Student: The starting design is a 63-residue minibinder against a NUDIX domain-containing protein from Gammaproteobacteria. How does it sit?

Target: MNKACPLVIRKNNEQYEFLAFEHPLAGNQIVKGTIESGESLEAACERELFEESGLVGKVVSDLGCWDAKFEGQVWGFCEIELDSTPAERWEHSCLDDNGHTFRFYWQALDSQLDENWHPLFKGAIEYVKSAITNTGTRLVNSRVL

Starting binder: FYSLKKLKEAVKEFIKEHPELAKDYSEEEILDRLRAYLADDDAKPGDLEEALVKFVEKVAKKQ

Here is the predicted structure of the unmutated complex.
Amino acid sequence: MNKACPLVIRKNNEQYEFLAFEHPLAGNQIVKGTIESGESLEAACERELFEESGLVGKVVSDLGCWDAKFEGQVWGFCEIELDSTPAERWEHSCLDDNGHTFRFYWQALDSQLDENWHPLFKGAIEYVKSAITNTGTRLVNSRVL
Amino acid sequence: FYSLKKLKEAVKEFIKEHPELAKDYSEEEILDRLRAYLADDDAKPGDLEEALVKFVEKVAKKQ
Repeated sequence: MNKACPLVIRKNNEQYEFLAFEHPLAGNQIVKGTIESGESLEAACERELFEESGLVGKVVSDLGCWDAKFEGQVWGFCEIELDSTPAERWEHSCLDDNGHTFRFYWQALDSQLDENWHPLFKGAIEYVKSAITNTGTRLVNSRVL
Repeated sequence: FYSLKKLKEAVKEFIKEHPELAKDYSEEEILDRLRAYLADDDAKPGDLEEALVKFVEKVAKKQ
């Protein structure tokens, strides 16, 4: 397992949504970053969330890992509980990515992802849906209103 | 802003400058590999032109 994926999931009007963003070169994706040497999945998820989105939160659930079948990547997923409620949309300049501006928004979990999503991320979201259903993991983000 | 149409157009122009790639790869294959490369958080190119140059270097090393 070499990639950390912090998932921020909320319940909005009986629908689950996950935090996504538009990368200026790569299109729509979720927060993901390389787990550093000696770093836990949980620590990497919290660090990458802050670096890429500016959000502060902590891991409340481990959603398992997924073999992306791409360049030896195995993605580990963690559900995050945020310290505060973010805006419906915002922009974040990612210093680790040349100061590129990421445009954050909420994507419906049950939506059909369009062509602006690379199939790699479509596969990741299918895994997340399965992991939530199979593990019986409770989604905590929308319960702290 | 990101545009898949603009990315497809950039790939077409890039292949005109690198006709050797057309012998081994279709435009669709190059686009798919480039999009996967751009989505890799370790790549971190500054703009699309830099991304294409680095991508060709990566592909050329596999030959």

Tutor: Its N-terminus lies against the target's Glu22 to Gly27 stretch and Arg103, and helix 3 meets the target's Phe70 and His118. The following loop brings the binder's Asp40, Asp41 and Asp42 to the target's Lys3, then runs past its Asn98 and His100. All structures and outcomes here are computed, with no measurement to confirm them.

Student: We begin with D40N+D41W+K44Q. Both aspartates form salt bridges with the target's Lys3, Asp41 also with its Lys32, and the binder's Lys44 hydrogen-bonds to the backbone of its Asp96. What happens?

Tutor: That is expected to hurt, so the starting design remains the parent, the best so far. No reliable pose emerges. Losing acids beside the lysines is a plausible cause, though the mutations cannot be separated.

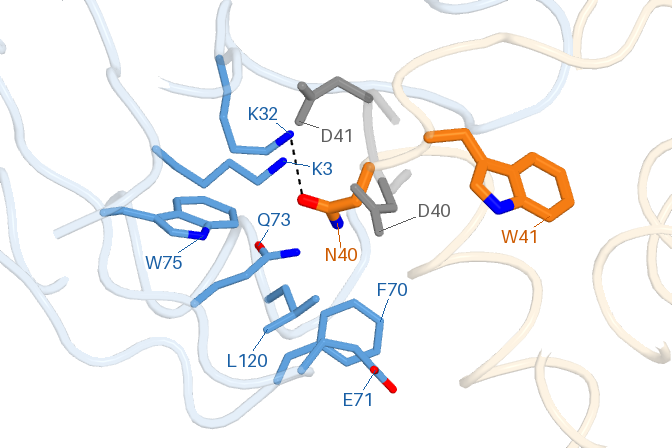
D40N and D41W near the target's Lys3, Lys32 and Glu71, with old side chains gray, new ones orange and target residues blue. Throughout, dashed lines are the polar contacts of just the one model drawn; the text goes by what most predictions agree on, which may be fewer bonds.

Student: What about L4V+P45I? The binder's Leu4 rests on the target's Glu115, and Pro45 makes a backbone hydrogen bond to the target's Asn98.

Tutor: It ranks worse, and its placement is uncertain. Valine has less reach, and replacing proline may loosen the loop; either could matter.

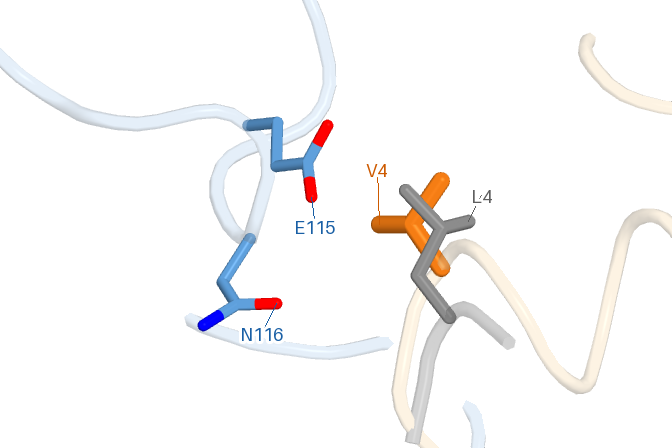
L4V beside the target's Glu115 and Asn116.

Student: Next is F1L+Y2F. Phe1 leans on the target's Arg103, while Tyr2 lies against its Glu22, Pro24 to Gly27, and Asn116.

Tutor: This is expected to be a stronger binder and becomes the parent. Leu1 still meets Arg103, and Phe2 keeps the tyrosine's contacts while adding a backbone hydrogen bond to Glu22. The binder's Ala39 gains one to the target's Lys32. The hydroxyl seems dispensable, but the credit belongs to the pair.

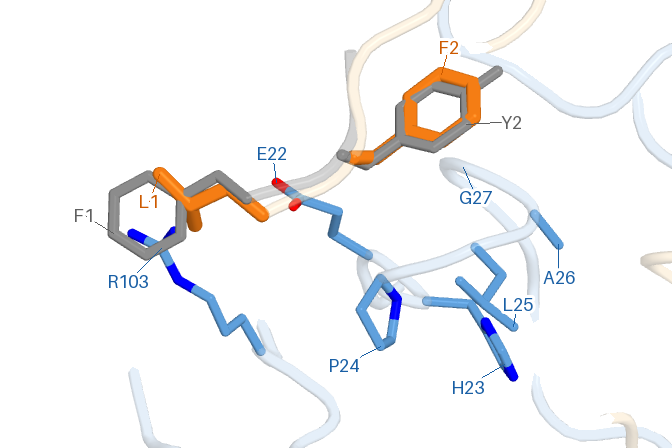
F1L and Y2F by the target's Glu22 to Gly27 and Arg103.

Student: And R35Y+G46L? Arg35, in helix 3, hydrogen-bonds to the backbone of the target's Glu115, and Gly46 uses its own backbone to bond with the target's His100.

Tutor: The pair ranks worse. Tyr35 touches the target's Ala26 and His118, bonding to the latter's backbone, and Leu46 adds contact with its Asn98. But the binder's Phe2 loses hold of Glu22 and Pro24, which may outweigh those gains.

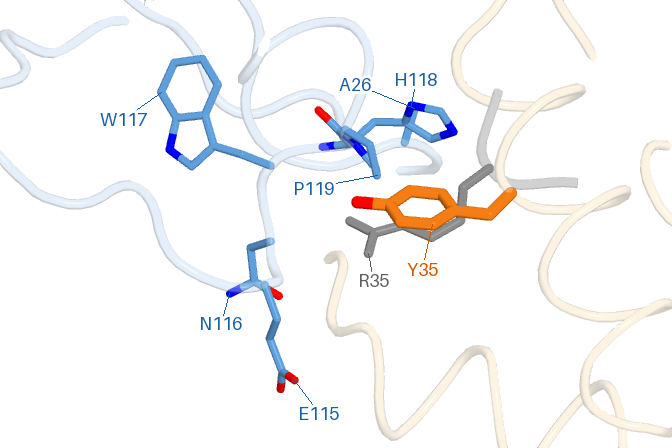
R35Y among the target's Ala26 and Glu115 to Pro119.

Student: Now F2Q+L4N+D47F. Phe2 lies along the target's Glu22 to Gly27 stretch, Leu4 meets its Glu115, and Asp47 only grazes its Leu25.

Tutor: Expect a far weaker binder, with no dependable pose. Trading a ring and a leucine for polar amides probably sacrifices nonpolar packing, though Phe47 may contribute.

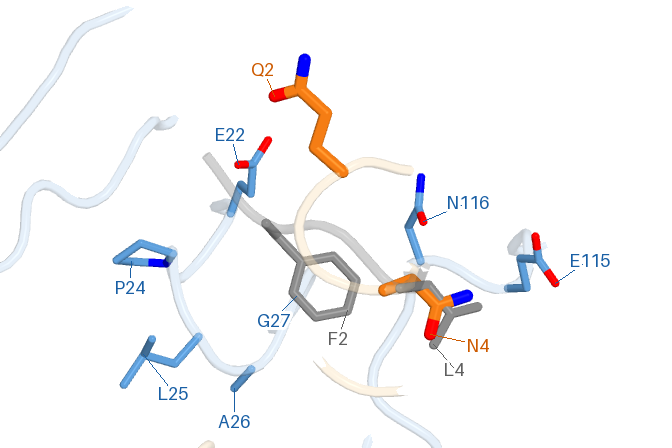
F2Q and L4N, overlaid on the parent's pose, near the target's Leu25, Ala26 and Glu115.

Student: How does F2H+L48P fare? It replaces that same phenylalanine, plus Leu48 in helix 4, which just brushes the target's Leu25.

Tutor: It ranks far worse, and the prediction cannot place it reliably. Histidine is smaller and more polar than phenylalanine, while proline can disrupt a helix, so the trouble could lie in packing or folding.

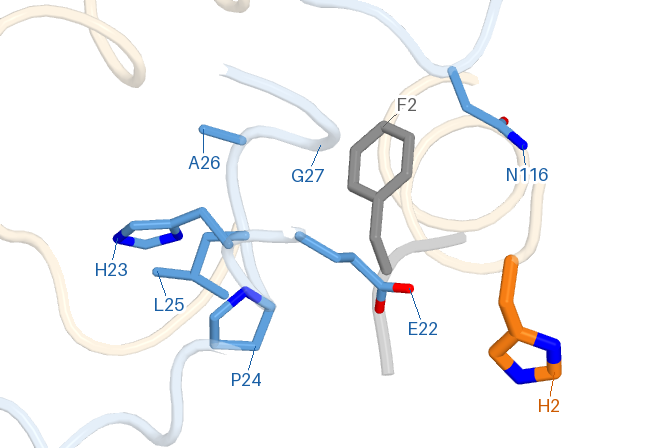
F2H, overlaid on the parent's pose, beside the target's Glu22 to Gly27 and Asn116.

Student: Then D41N+D42G. Both aspartates pair with the target's Lys3 and hydrogen-bond to its Thr34, and Asp41 also pairs with its Lys32.

Tutor: This is expected to hurt badly, and no trustworthy pose results. Asparagine keeps aspartate's shape without its charge, and glycine drops the side chain altogether. That suggests the lysines need negative partners, although glycine may also slacken the loop.

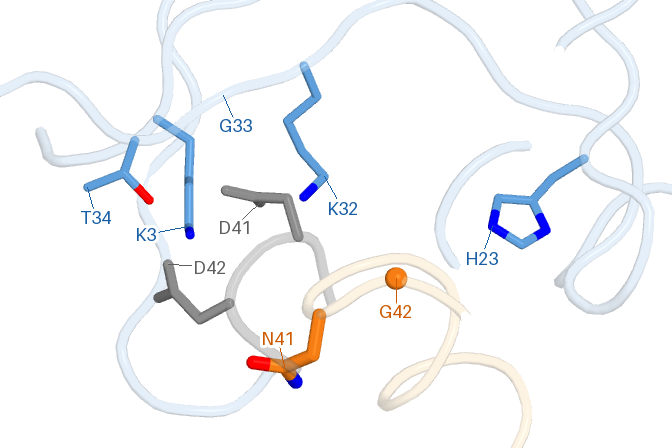
D41N and D42G by the target's Lys3, Lys32 and Thr34.

Student: What of F2S+D40Y+D47Y? Phe2 covers the patch around the target's Ala26, Asp40 pairs with its Lys3, and Asp47 skims its Leu25.

Tutor: The variant ranks far worse and has no convincing placement. It gives up both a large nonpolar contact and a salt bridge, and either loss might explain that.

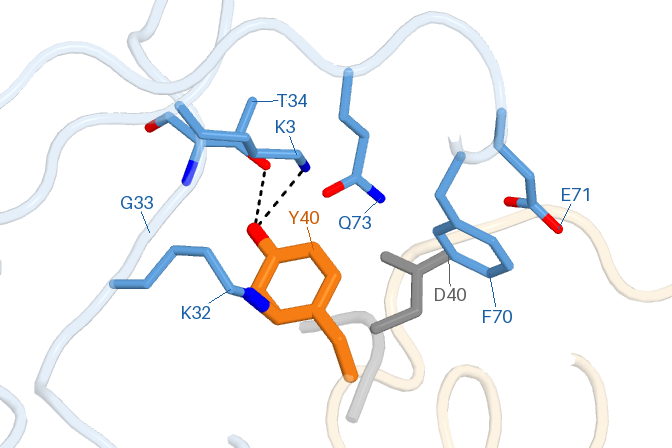
D40Y near the target's Lys3, Phe70 and Glu71.

Student: Take R35W+A36L+K58R. Arg35 bonds to the backbone of the target's Glu115, Ala36 touches its Phe70, and Lys58, in helix 4, forms a salt bridge with its Glu71.

Tutor: Together they are expected to help, giving a new parent. Trp35 hydrogen-bonds to the backbone of the target's Ala26 and lies against its Asn116, Trp117 and His118. Leu36 reaches the target's Phe70, His118 and Leu120, and Arg58 keeps the salt bridge. The binder's Phe2 trades packing on Pro24 for a backbone bond, and Ala39 loses its bond to Lys32. Larger nonpolar side chains probably fill this surface better, but none is tested alone.

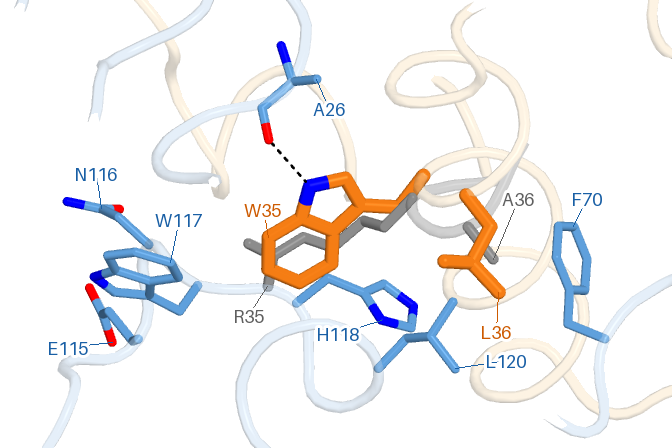
R35W and A36L against the target's Ala26, Phe70, His118 and Leu120.

Student: How about L34V+G46K? Leu34 has no lasting contact with the target, and Gly46 has its backbone bond to the target's His100.

Tutor: It ranks about the same, so the parent stays. Lys46 keeps that bond and touches the target's Asn98, Val34 stays clear, and the binder's Arg33 and Tyr37 meet the target's Phe70. Added contacts need not bring a predicted gain.

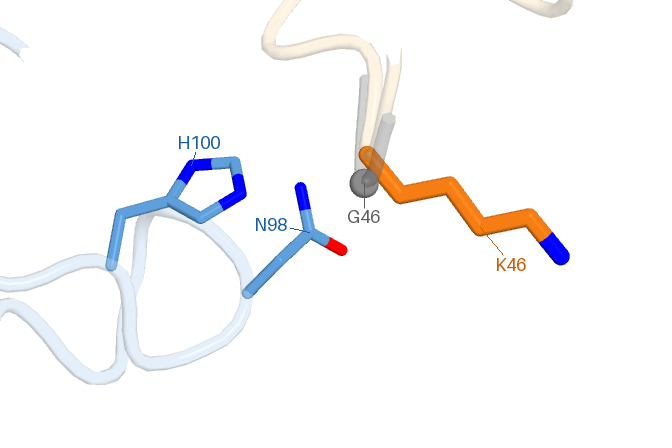
G46K next to the target's Asn98 and His100.

Student: What does L1F do alone? Leu1 rests on the target's Arg103.

Tutor: It is expected to be a weaker binder. Phe1 spreads over the target's Glu22, His23 and Pro24 as well as Arg103, so the contacts do not explain the drop. Perhaps a bulky ring is a poor match for this charged spot.

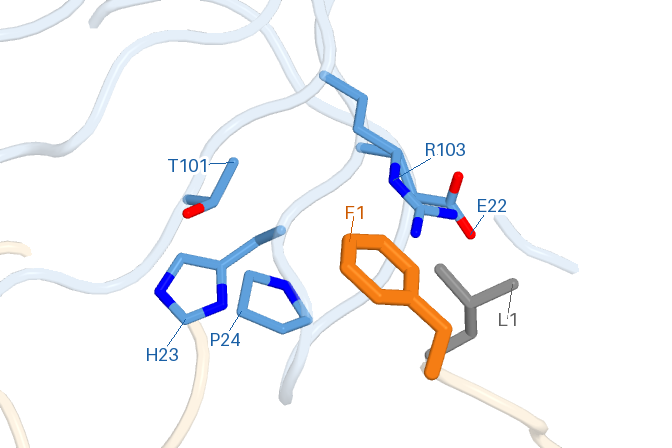
L1F near the target's Glu22, His23, Pro24 and Arg103.

Student: And L1F+G46K+K61A? Leu1 meets the target's Arg103, Gly46 bonds to its His100, and Lys61, in helix 4, makes no persistent contact.

Tutor: That ranks worse too. Phe1 spreads as before, Lys46 keeps the backbone bond, and Ala61 stays off the target. Since L1F is unfavorable alone, it is the likeliest cause.

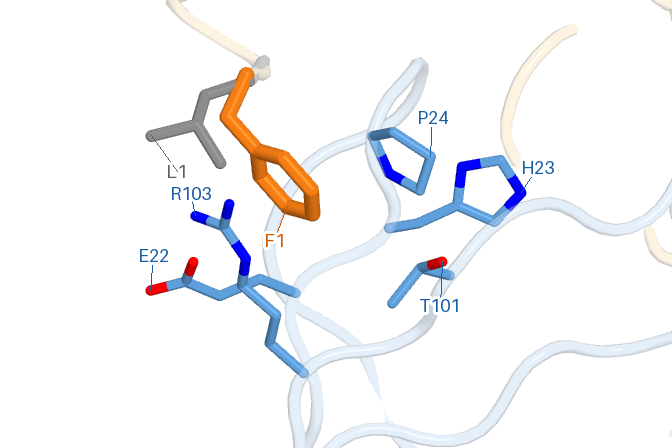
L1F with the target's Glu22 to Pro24, Thr101 and Arg103.

Student: Next comes D32V+D41P. Asp32, in helix 3, bonds to the target's His118 through side chain and backbone. Asp41 engages the target's Lys3, Lys32, Gly33 and Thr34.

Tutor: The combination is expected to hurt. Val32 keeps only the backbone bond, and Pro41 touches just the target's Glu52. The binder's Asp42 also loses its salt bridge and Lys44 its bond to Asn98, suggesting a disturbed loop. A new salt bridge from the binder's Arg33 to the target's Glu71 apparently cannot compensate.

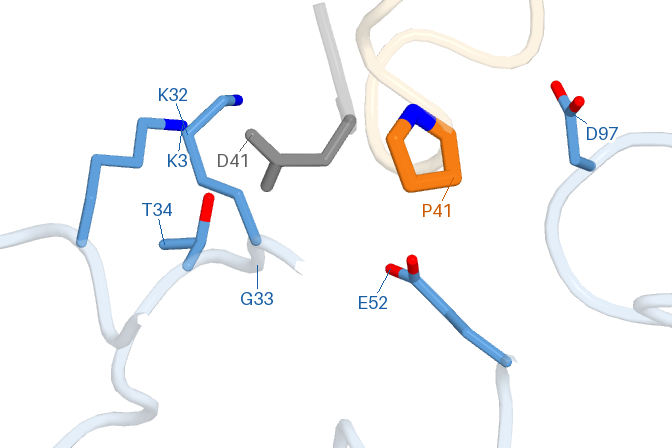
D41P near the target's Lys3, Lys32, Thr34 and Glu52.

Student: What about L1K+F2Q+W35Y? Leu1 touches the target's Arg103, Phe2 its Leu25 to Gly27, and Trp35 its Ala26 and Asn116 to His118.

Tutor: It ranks far worse, with no credible pose. Phe2 and Trp35 share the target's Ala26 and Asn116, so changing both may undo one joint patch. This says little about Lys1 itself.

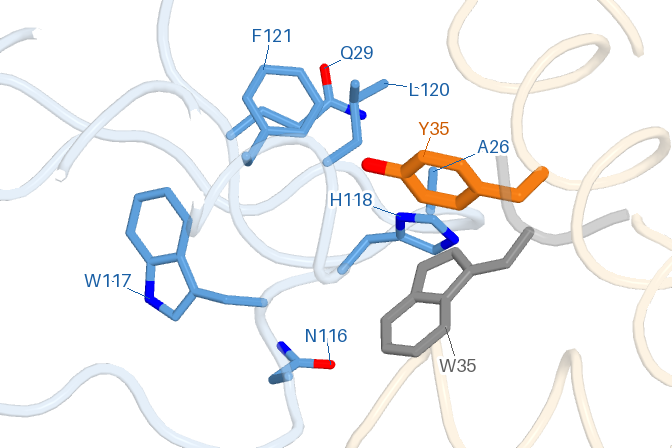
W35Y by the target's Ala26, Trp117 and His118.

Student: Then L1F+D32H, where Leu1 lies on the target's Arg103 and Asp32 hydrogen-bonds to its His118?

Tutor: A weaker binder is expected. Phe1 touches Glu22 and Arg103, and His32 retains only the backbone bond. The lost side-chain bond may cost something, but L1F could account for the direction by itself.

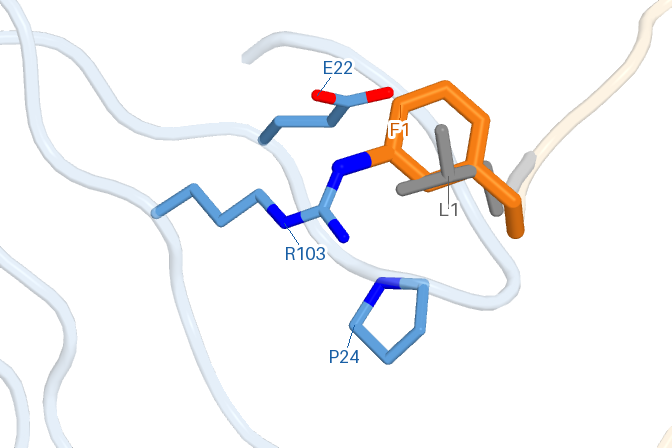
L1F beside the target's Glu22, Pro24 and Arg103.

Student: And L1R, again replacing the leucine that rests on the target's Arg103?

Tutor: It ranks better and becomes the parent. Arg1 forms a salt bridge with the target's Glu22 and still lies against Arg103. That bridge probably outweighs both the nearby like charge and the loss of Phe2's backbone bond to Pro24.

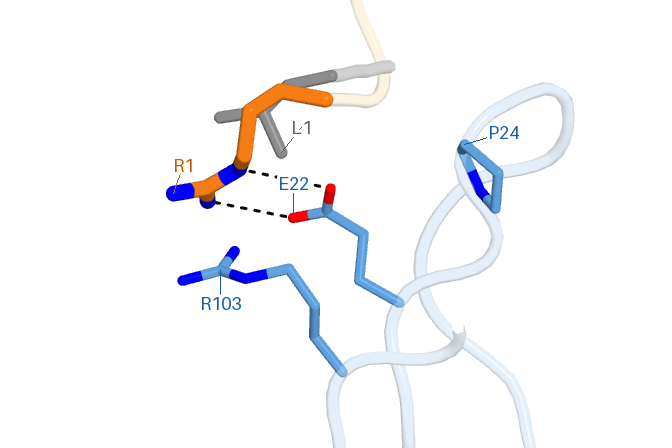
L1R by the target's Glu22, Pro24 and Arg103.

Student: Now R1F+L48Y. Arg1 pairs with the target's Glu22, and Leu48 only just reaches its Leu25.

Tutor: This is expected to hurt greatly. Phe1 touches Glu22 and Arg103 but cannot form a salt bridge, while Tyr48 rests on Leu25 and bonds to its backbone. The lost charge pairing fits the earlier results at position 1, though Tyr48 may share the blame.

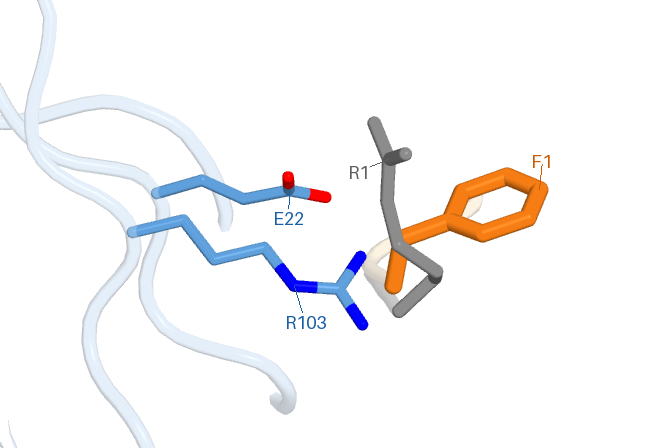
R1F next to the target's Glu22 and Arg103.

Student: Which design comes out best overall?

Tutor: The parent made by L1R, which carries F1R+Y2F+R35W+A36L+K58R relative to the start. It ranks far better than the starting design, and its interface is predicted with confidence.

Final binder: RFSLKKLKEAVKEFIKEHPELAKDYSEEEILDRLWLYLADDDAKPGDLEEALVKFVERVAKKQ

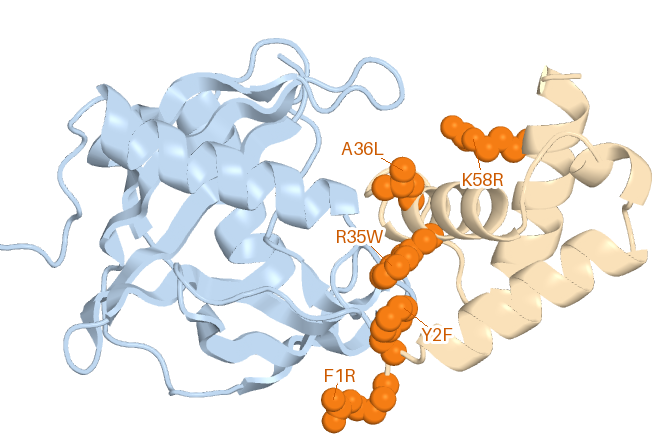
The final complex, with the target pale blue, the binder pale orange and side chains that differ from the start as orange spheres.

Student: So what does this target want from a binder?

Tutor: The predictions favor arginine at binder position 1, facing the target's Glu22, over leucine, and leucine over phenylalanine. They favor phenylalanine at 2 and tryptophan at 35 around the target's Ala26 and Asn116, with leucine at 36 against its Phe70 and Leu120, though these arrived in combinations.

They also favor keeping the binder's Asp40, Asp41 and Asp42 beside the target's lysines, and Asp32 at its His118. The best design retains a positive residue at 58 for the target's Glu71, and backbone bonds from positions 44 to 46 to its Asp96, Asn98 and His100.

The things to avoid, judging mostly from combined mutations, are small or polar residues at 2, loss of the loop's negative charge, and proline at 41 or 48. At position 1, avoid phenylalanine: it touches more of the target than leucine, yet is predicted to bind more weakly.